# Tuning a minibinder against a bacterial Dabb family protein

The target is a bacterial Dabb family protein.

Target sequence: MLTHVVFFKLIDHSPSGAAEVRDHILALRDQIPQLRHLEAGVDVVRSERSWDVALLARFDDRAGLDAYAVHPAHVAFAEWLGPRRERSCVVDYESP

Starting binder: HHHHHEEEEEEFLEFLLELAQEARGSNVQRVAMMFFRFARRRRMSAEEFREQFRRFIERIRDRELREEFREEFYDFLFAQ

Here is the predicted structure of the unmutated complex.
Amino acid sequence: MLTHVVFFKLIDHSPSGAAEVRDHILALRDQIPQLRHLEAGVDVVRSERSWDVALLARFDDRAGLDAYAVHPAHVAFAEWLGPRRERSCVVDYESP
Amino acid sequence: HHHHHEEEEEEFLEFLLELAQEARGSNVQRVAMMFFRFARRRRMSAEEFREQFRRFIERIRDRELREEFREEFYDFLFAQ
């Protein structure tokens, strides 16, 4: 099992701006066969160290992550997100 | 699928390569995005995408620019 975790900082980090990004992430759920699990949420603590939106996705293995990355639905999302994202950070880890 | 479709795709990739040779700053991101849109239209497999991207990058003459495109590739695909 491979888990893909991404945090986003957004240009528009208002509640509505962040919710829009979350909803676009969640729209991927049924479009990509390799996605075993998909979760997204808007930060509710809003501290100085907080990011704006989190994505958590799970795949069977690295090949699943690679297929997700180039899948047309993901590419369309990444293209849509580009002008809205200030930056992101990512962790990809394996677990049983 | 048409013969003209393949000729148009080759012409597009050559045009994109010419843009890439002179890309600076935000134009690197713009050119990379055009490549990703092309890959999406073709519904490339992960293996095909990696090979096509590798060939494209290797044809860029400027070493630092090649590295900028590699970094943009990884950011776009794996930080989303």

All structures and binding outcomes here are computational predictions, not measurements.

## 1. R50A and F78Y

With R50A and F78Y in place, the binder is predicted to bind better than the starting design. Alanine at position 50, in helix 3, gives up a salt bridge with target D66. In helix 4, tyrosine 78 keeps the phenylalanine's packing against target L65 and A69 and adds a hydrogen bond to D66. The aspartate thus trades partners, though we cannot tell which change brings the gain. Both go into the working design.

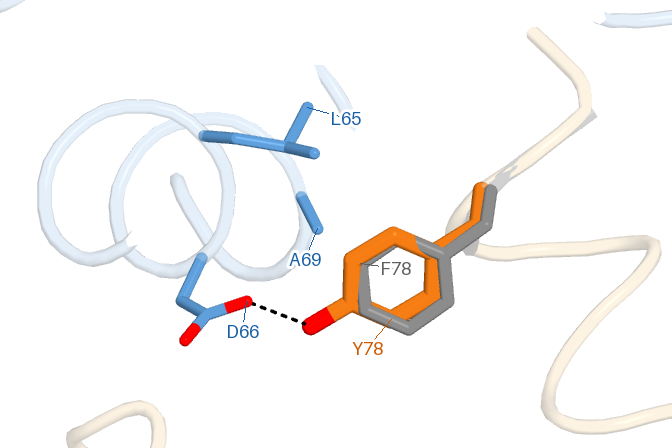
F78Y beside target L65, D66 and A69, with the old side chain in gray, the new one in orange and target residues in blue. These views use one predicted model apiece and draw its polar contacts as dashes; the discussion ignores those that don't recur across predictions.

## 2. F76L

The sequence containing F76L is predicted to bind more loosely than the working design. In helix 4, F76 lies against target V75, A78 and E79, whereas leucine only grazes H74 and A78. The neighbouring binder D75 also loses its salt bridge with target R85. Leucine is still hydrophobic, but it probably cannot cover the surface that the ring does. F76 stays.

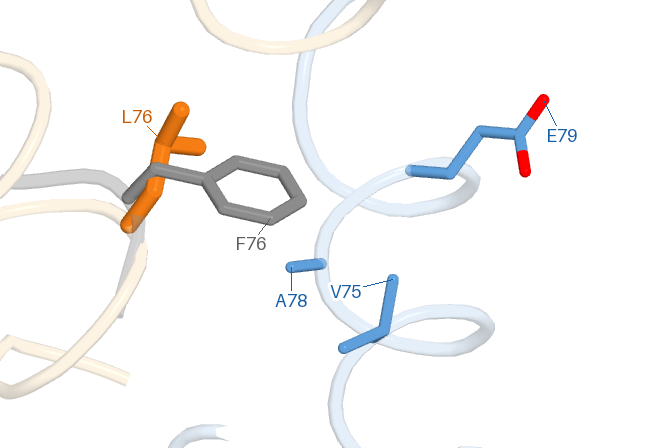
F76L with target V75, A78 and E79.

## 3. A39I and R43Q

All told, the A39I and R43Q variant binds no differently in the model. Position 39, in helix 2, has no lasting contact with the target as either residue. Loop residue R43 just brushes target P72, and glutamine lets that go. There seems to be little at stake in either change, and neither is kept.

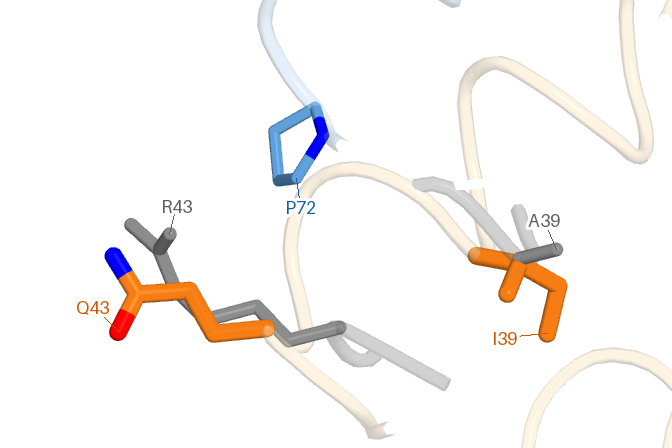
R43Q and A39I with target P72.

## 4. D75H and F76G

What D75H and F76G do to predicted binding is weaken it sharply. Histidine removes the negative charge that pairs with target R85, and glycine removes the ring lying on target V75, A78 and E79. Glycine may also loosen helix 4. The variant cannot be placed reliably on the target, so there are no new contacts to read, and the blame cannot be divided. Both changes are dropped.

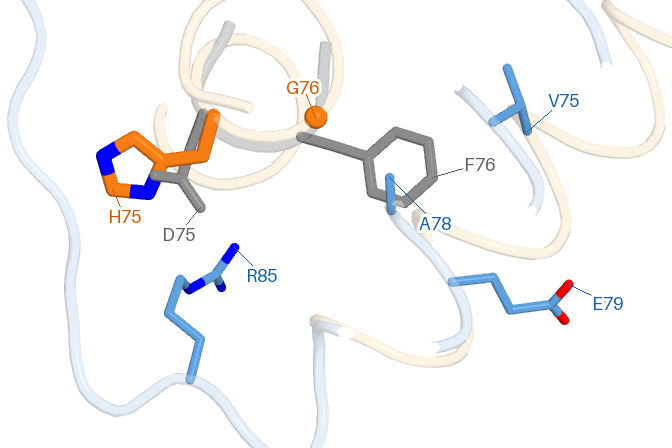
F76G and D75H with target V75, A78, E79 and R85.

## 5. F76R and Q80M

The F76R and Q80M variant is predicted to bind better. Arginine 76 gives up the ring's packing and only skims target H74, A78 and G82. At the binder's C terminus, Q80 rests on target A78 and makes backbone hydrogen bonds to H4, Y68 and H74. Methionine keeps the H74 bond and spreads across target A78, L81, G82 and R85, a largely nonpolar patch that should suit a flexible, greasy side chain.

Helix 2 also changes its footing. Binder F36 now covers target V75, A78 and E79, the surface F76 has vacated, while binder M33 leaves E79 and binder R40 leaves V75. That takeover may be why losing F76 is affordable here, although neither change is tested alone. Both join the working design.

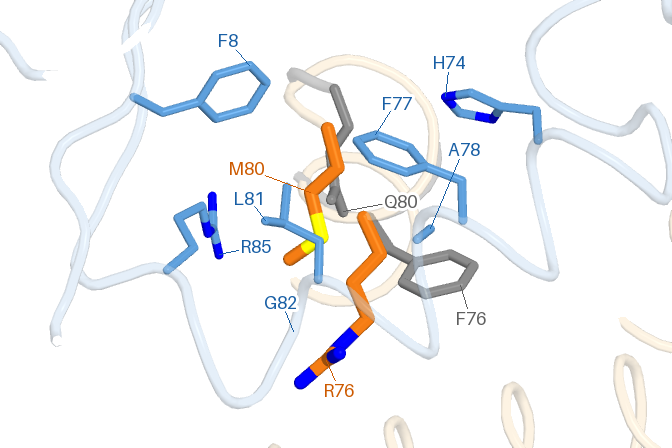
Q80M and F76R with target F8, H74, F77, A78, L81, G82 and R85.

## 6. A46G

With A46G in place, the binder is expected to bind worse. A46, in helix 3, sets its methyl group against target V70, while glycine makes only glancing contact with V70 and P72. Binder M80 shifts too, leaving target G82 for F8 and gaining a backbone hydrogen bond to H4. The lost methyl or a more flexible helix could account for the cost in this background. Alanine is retained.

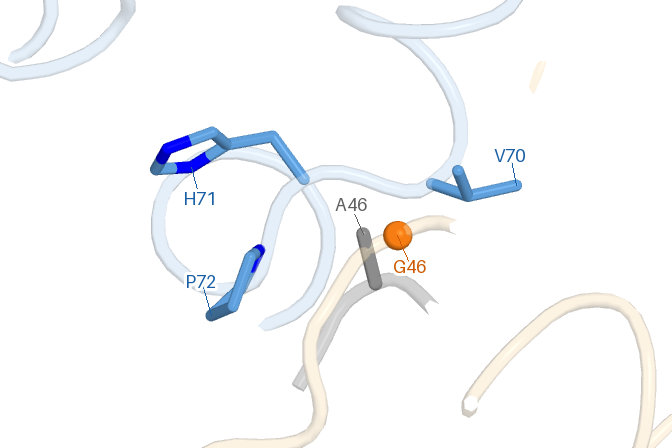
A46G with target V70, H71 and P72.

## 7. F53M

The sequence containing F53M binds more tightly in the prediction. Position 53, in helix 3, has no persistent target contact before or after. The visible difference is at binder M80, which gains target F8 and releases G82. The contacts do not really explain the improvement, though an adjustment of the binder's internal packing is possible. F53M is carried forward.

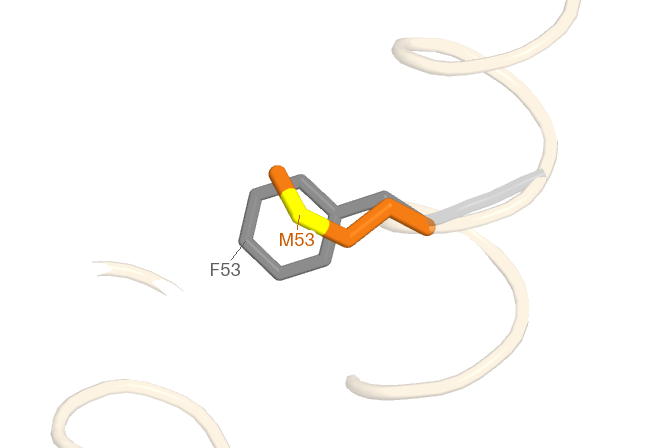
F53M, with no target residue near enough to be drawn.

## 8. S45D and A79Y

Taken together, S45D and A79Y give weaker computed binding. Loop position 45 has only a light touch on target P72 with either side chain. Tyrosine 79, in the binder's tail, preserves the backbone hydrogen bond to target S88 and adds packing against V90. Nothing in these contacts accounts for the decline, which is a reminder that more contact need not mean a better design. Neither change is kept.

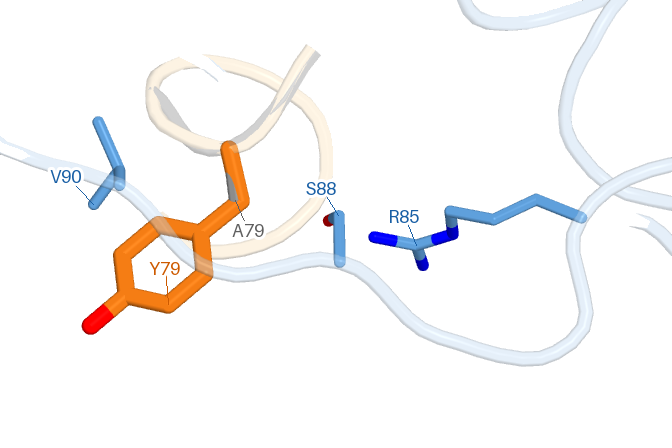
A79Y with target R85, S88 and V90.

## 9. A46G with M53 present

What A46G does to predicted binding this time is leave it about as it is. Glycine again exchanges packing on target V70 for a faint touch on V70 and P72. Binder M80 now moves the opposite way, from target F8 to G82. Since the same local loss gives a different outcome, the methyl's value appears to depend on the rest of the binder. The working design keeps A46.

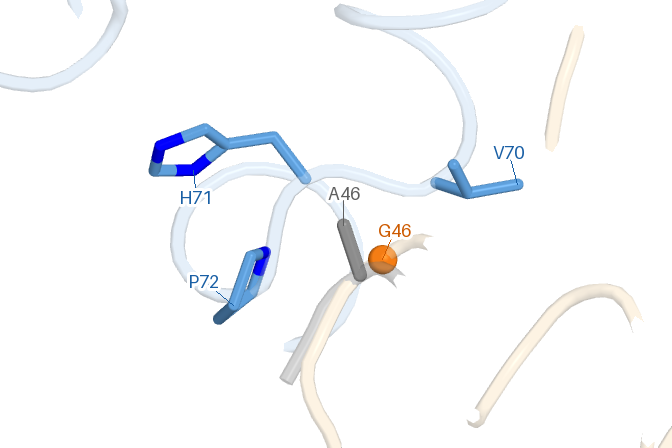
A46G beside target V70, H71 and P72.

## 10. A39F and Y78K

The A39F and Y78K variant is predicted to bind far worse. In the working design, A39 hardly reaches target V75, while Y78 lies across target L65, D66 and A69 and hydrogen bonds to D66. The variant has no trustworthy bound arrangement. Lysine could in principle pair with D66, but is probably a poor substitute for the ring's packing. The added bulk at 39 may also interfere. Both are discarded.

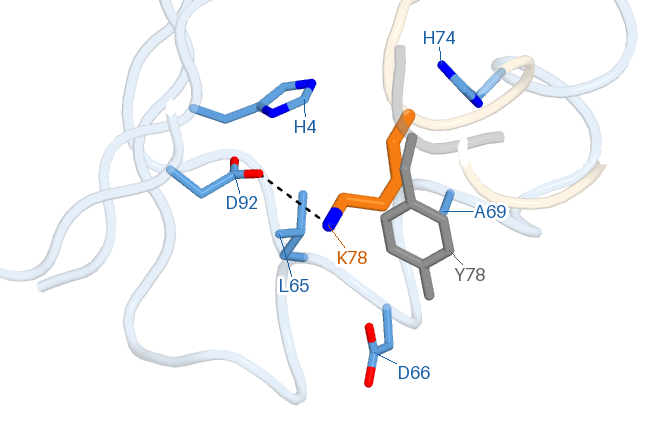
Y78K among target H4, L65, D66, A69, H74 and D92.

## 11. R37K

With R37K in place, the binder is expected to bind about as well. In helix 2, R37 both leans on target E79 and forms a salt bridge with it. Lysine keeps only the packing, and binder Y78 stops packing against target D66. This salt bridge looks dispensable, perhaps because binder R40 also pairs with E79. With nothing gained, R37 stays.

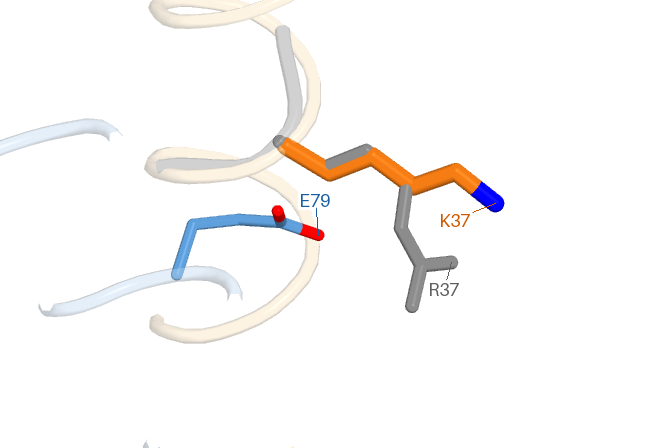
R37K with target E79.

## 12. F49N and A50W

The sequence containing F49N and A50W is modelled as binding much more loosely. In helix 3, F49 spans target V70 and V75, but asparagine reaches only V70. Where A50 merely brushes target V70, tryptophan rests on D66 and V70 and hydrogen bonds to the D66 backbone. Binder A46 also picks up target A67, and binder L77 picks up V70.

Against those gains, helix 2 loses packing: F36 from target A78 and E79, and R40 from E79. A small polar residue probably suits the valines poorly, although the tryptophan may share the blame. The working design is unchanged.

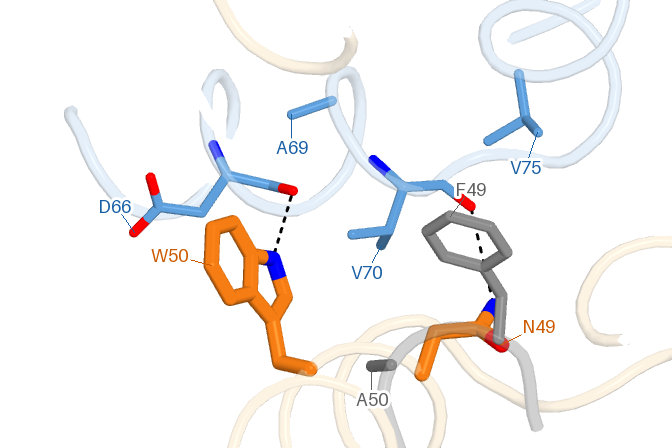
A50W and F49N with target D66, A69, V70 and V75.

## 13. R40F and L77Q

All told, the R40F and L77Q variant is predicted to bind much more weakly. R40 lies on target A76 and E79 and forms a salt bridge with the latter, which phenylalanine cannot do. L77, in helix 4, covers target A69, a nonpolar spot less suited to glutamine. The prediction does not settle on a binding mode, and either loss could be responsible. Neither change goes forward.

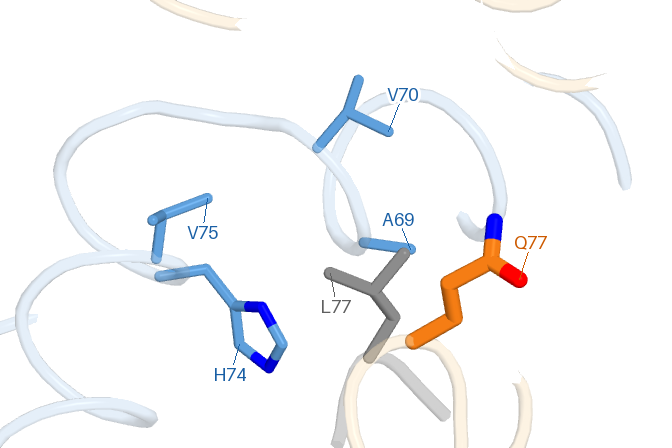
L77Q with target A69, V70, H74 and V75.

## 14. F49L

What F49L does to computed binding is weaken it greatly. Leucine holds on to target V70 but loses V75. As in variant 12, binder F36 comes off target A78 and E79, and binder R40 loses its packing on E79. Here the effect traces to position 49 alone. Hydrophobicity is apparently not enough, and the ring may both bridge the valines and help seat helix 2. F49 remains.

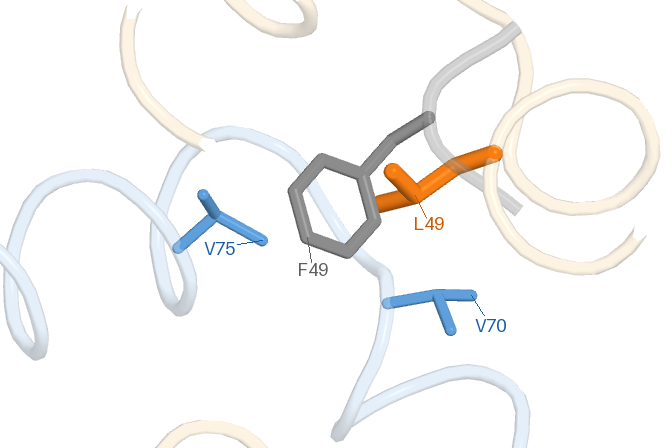
F49L with target V70 and V75.

## 15. M80W

The M80W variant binds far worse in the model. Tryptophan keeps methionine's contacts with target A78, L81 and R85, exchanges F8 for G82, and adds backbone hydrogen bonds to H4 and Y68 alongside that to H74. Meanwhile binder F36 loses target A78 and E79, and the packing of binder R40 moves from E79 to target P72 and V75. The rigid indole may fit only by displacing helix 2. M80 is kept.

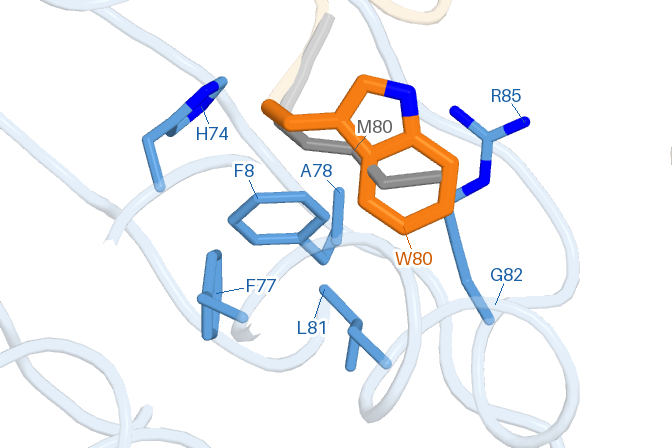
M80W with target F8, H74, F77, A78, L81, G82 and R85.

## 16. F49M and L77F

With F49M and L77F in place, the binder is predicted to bind much worse. The pair removes the ring that spans target V70 and V75 and introduces one where leucine meets target A69. No dependable complex emerges, so the new contacts are unknown. Both positions stay hydrophobic, which suggests that shape matters here, though the effects cannot be separated. Both changes are set aside.

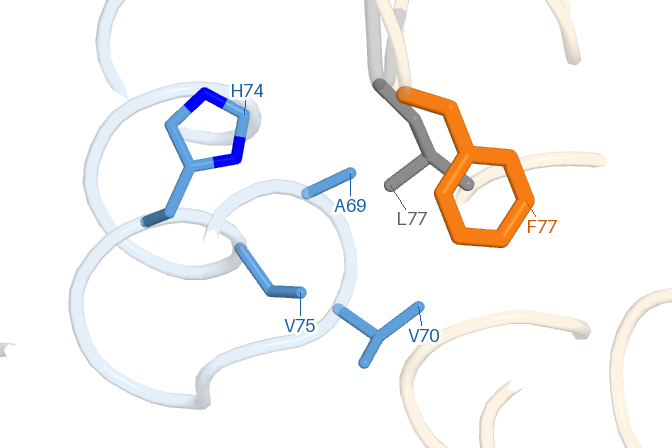
L77F with target A69, V70, H74 and V75.

## 17. R37E and Y78I

The sequence containing R37E and Y78I is expected to bind far more loosely. Glutamate 37 replaces a salt bridge to target E79 with likely repulsion. Isoleucine 78 has neither the ring that covers target L65, D66 and A69 nor a hydroxyl to offer D66. Either could be costly, but the variant's position on the target is too uncertain to check. Neither is adopted.

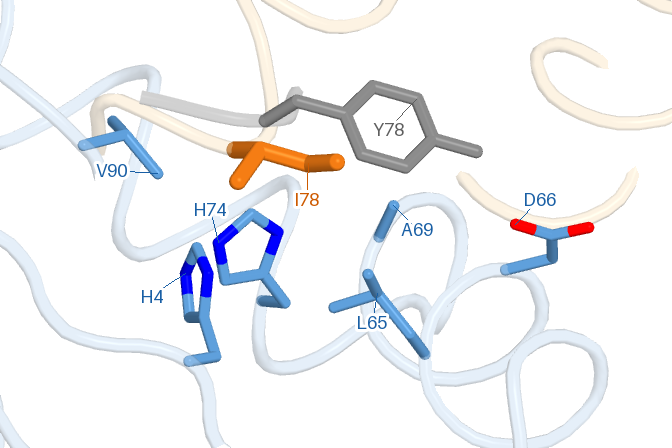
Y78I among target H4, L65, D66, A69, H74 and V90.

## 18. F49A

Overall, the F49A variant is predicted to bind much more weakly. Alanine cuts the side chain spanning target V70 and V75 back to a methyl, and the model no longer finds a convincing way to dock the binder. As with leucine, the likely problem is the loss of the ring's reach and shape. F49 stays.

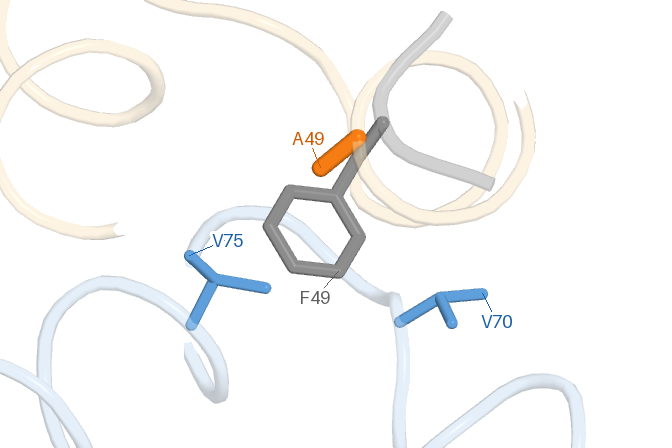
F49A laid onto the working design's pose, with target V70 and V75.

## The resulting design and what the target wants

The best design carries R50A, F53M, F76R, F78Y and Q80M. It is predicted to bind far better than the start, and its interface is modelled with confidence.

Final binder: HHHHHEEEEEEFLEFLLELAQEARGSNVQRVAMMFFRFARRRRMSAEEFAEQMRRFIERIRDRELREEFREEFYDRLYAM

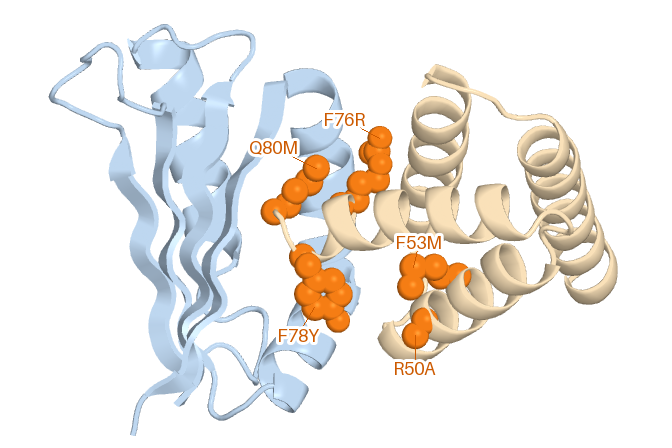
The whole final complex, with the target in pale blue, the binder in pale orange and side chains that differ from the start as orange spheres.

Most clearly, the predictions favor phenylalanine at binder position 49, across target V70 and V75. Nearby, they favor binder A46 on target V70, L77 on target A69, and a tyrosine at 78 that covers target L65 and A69 while hydrogen bonding to D66. The evidence for 77 and 78 comes only from paired changes.

In the tail, binder A79 makes a backbone hydrogen bond to target S88, and position 80 does better with a flexible methionine against target F8, A78, L81 and R85 than with tryptophan. Methionine is also preferred at 53, without direct contact.

Helix 2 lays F36 on target V75, A78 and E79, and presents the positive R37 and R40 to E79, with lysine tolerated at 37. Binder D75 supplies a negative partner for target R85.

The predictions argue against shrinking F49, enlarging M80, or combining changes that remove complementary charges and nonpolar packing. Added contacts are no guarantee: every variant seen to pull binder F36 off target A78 and E79 is predicted to bind far worse, whatever it gains elsewhere.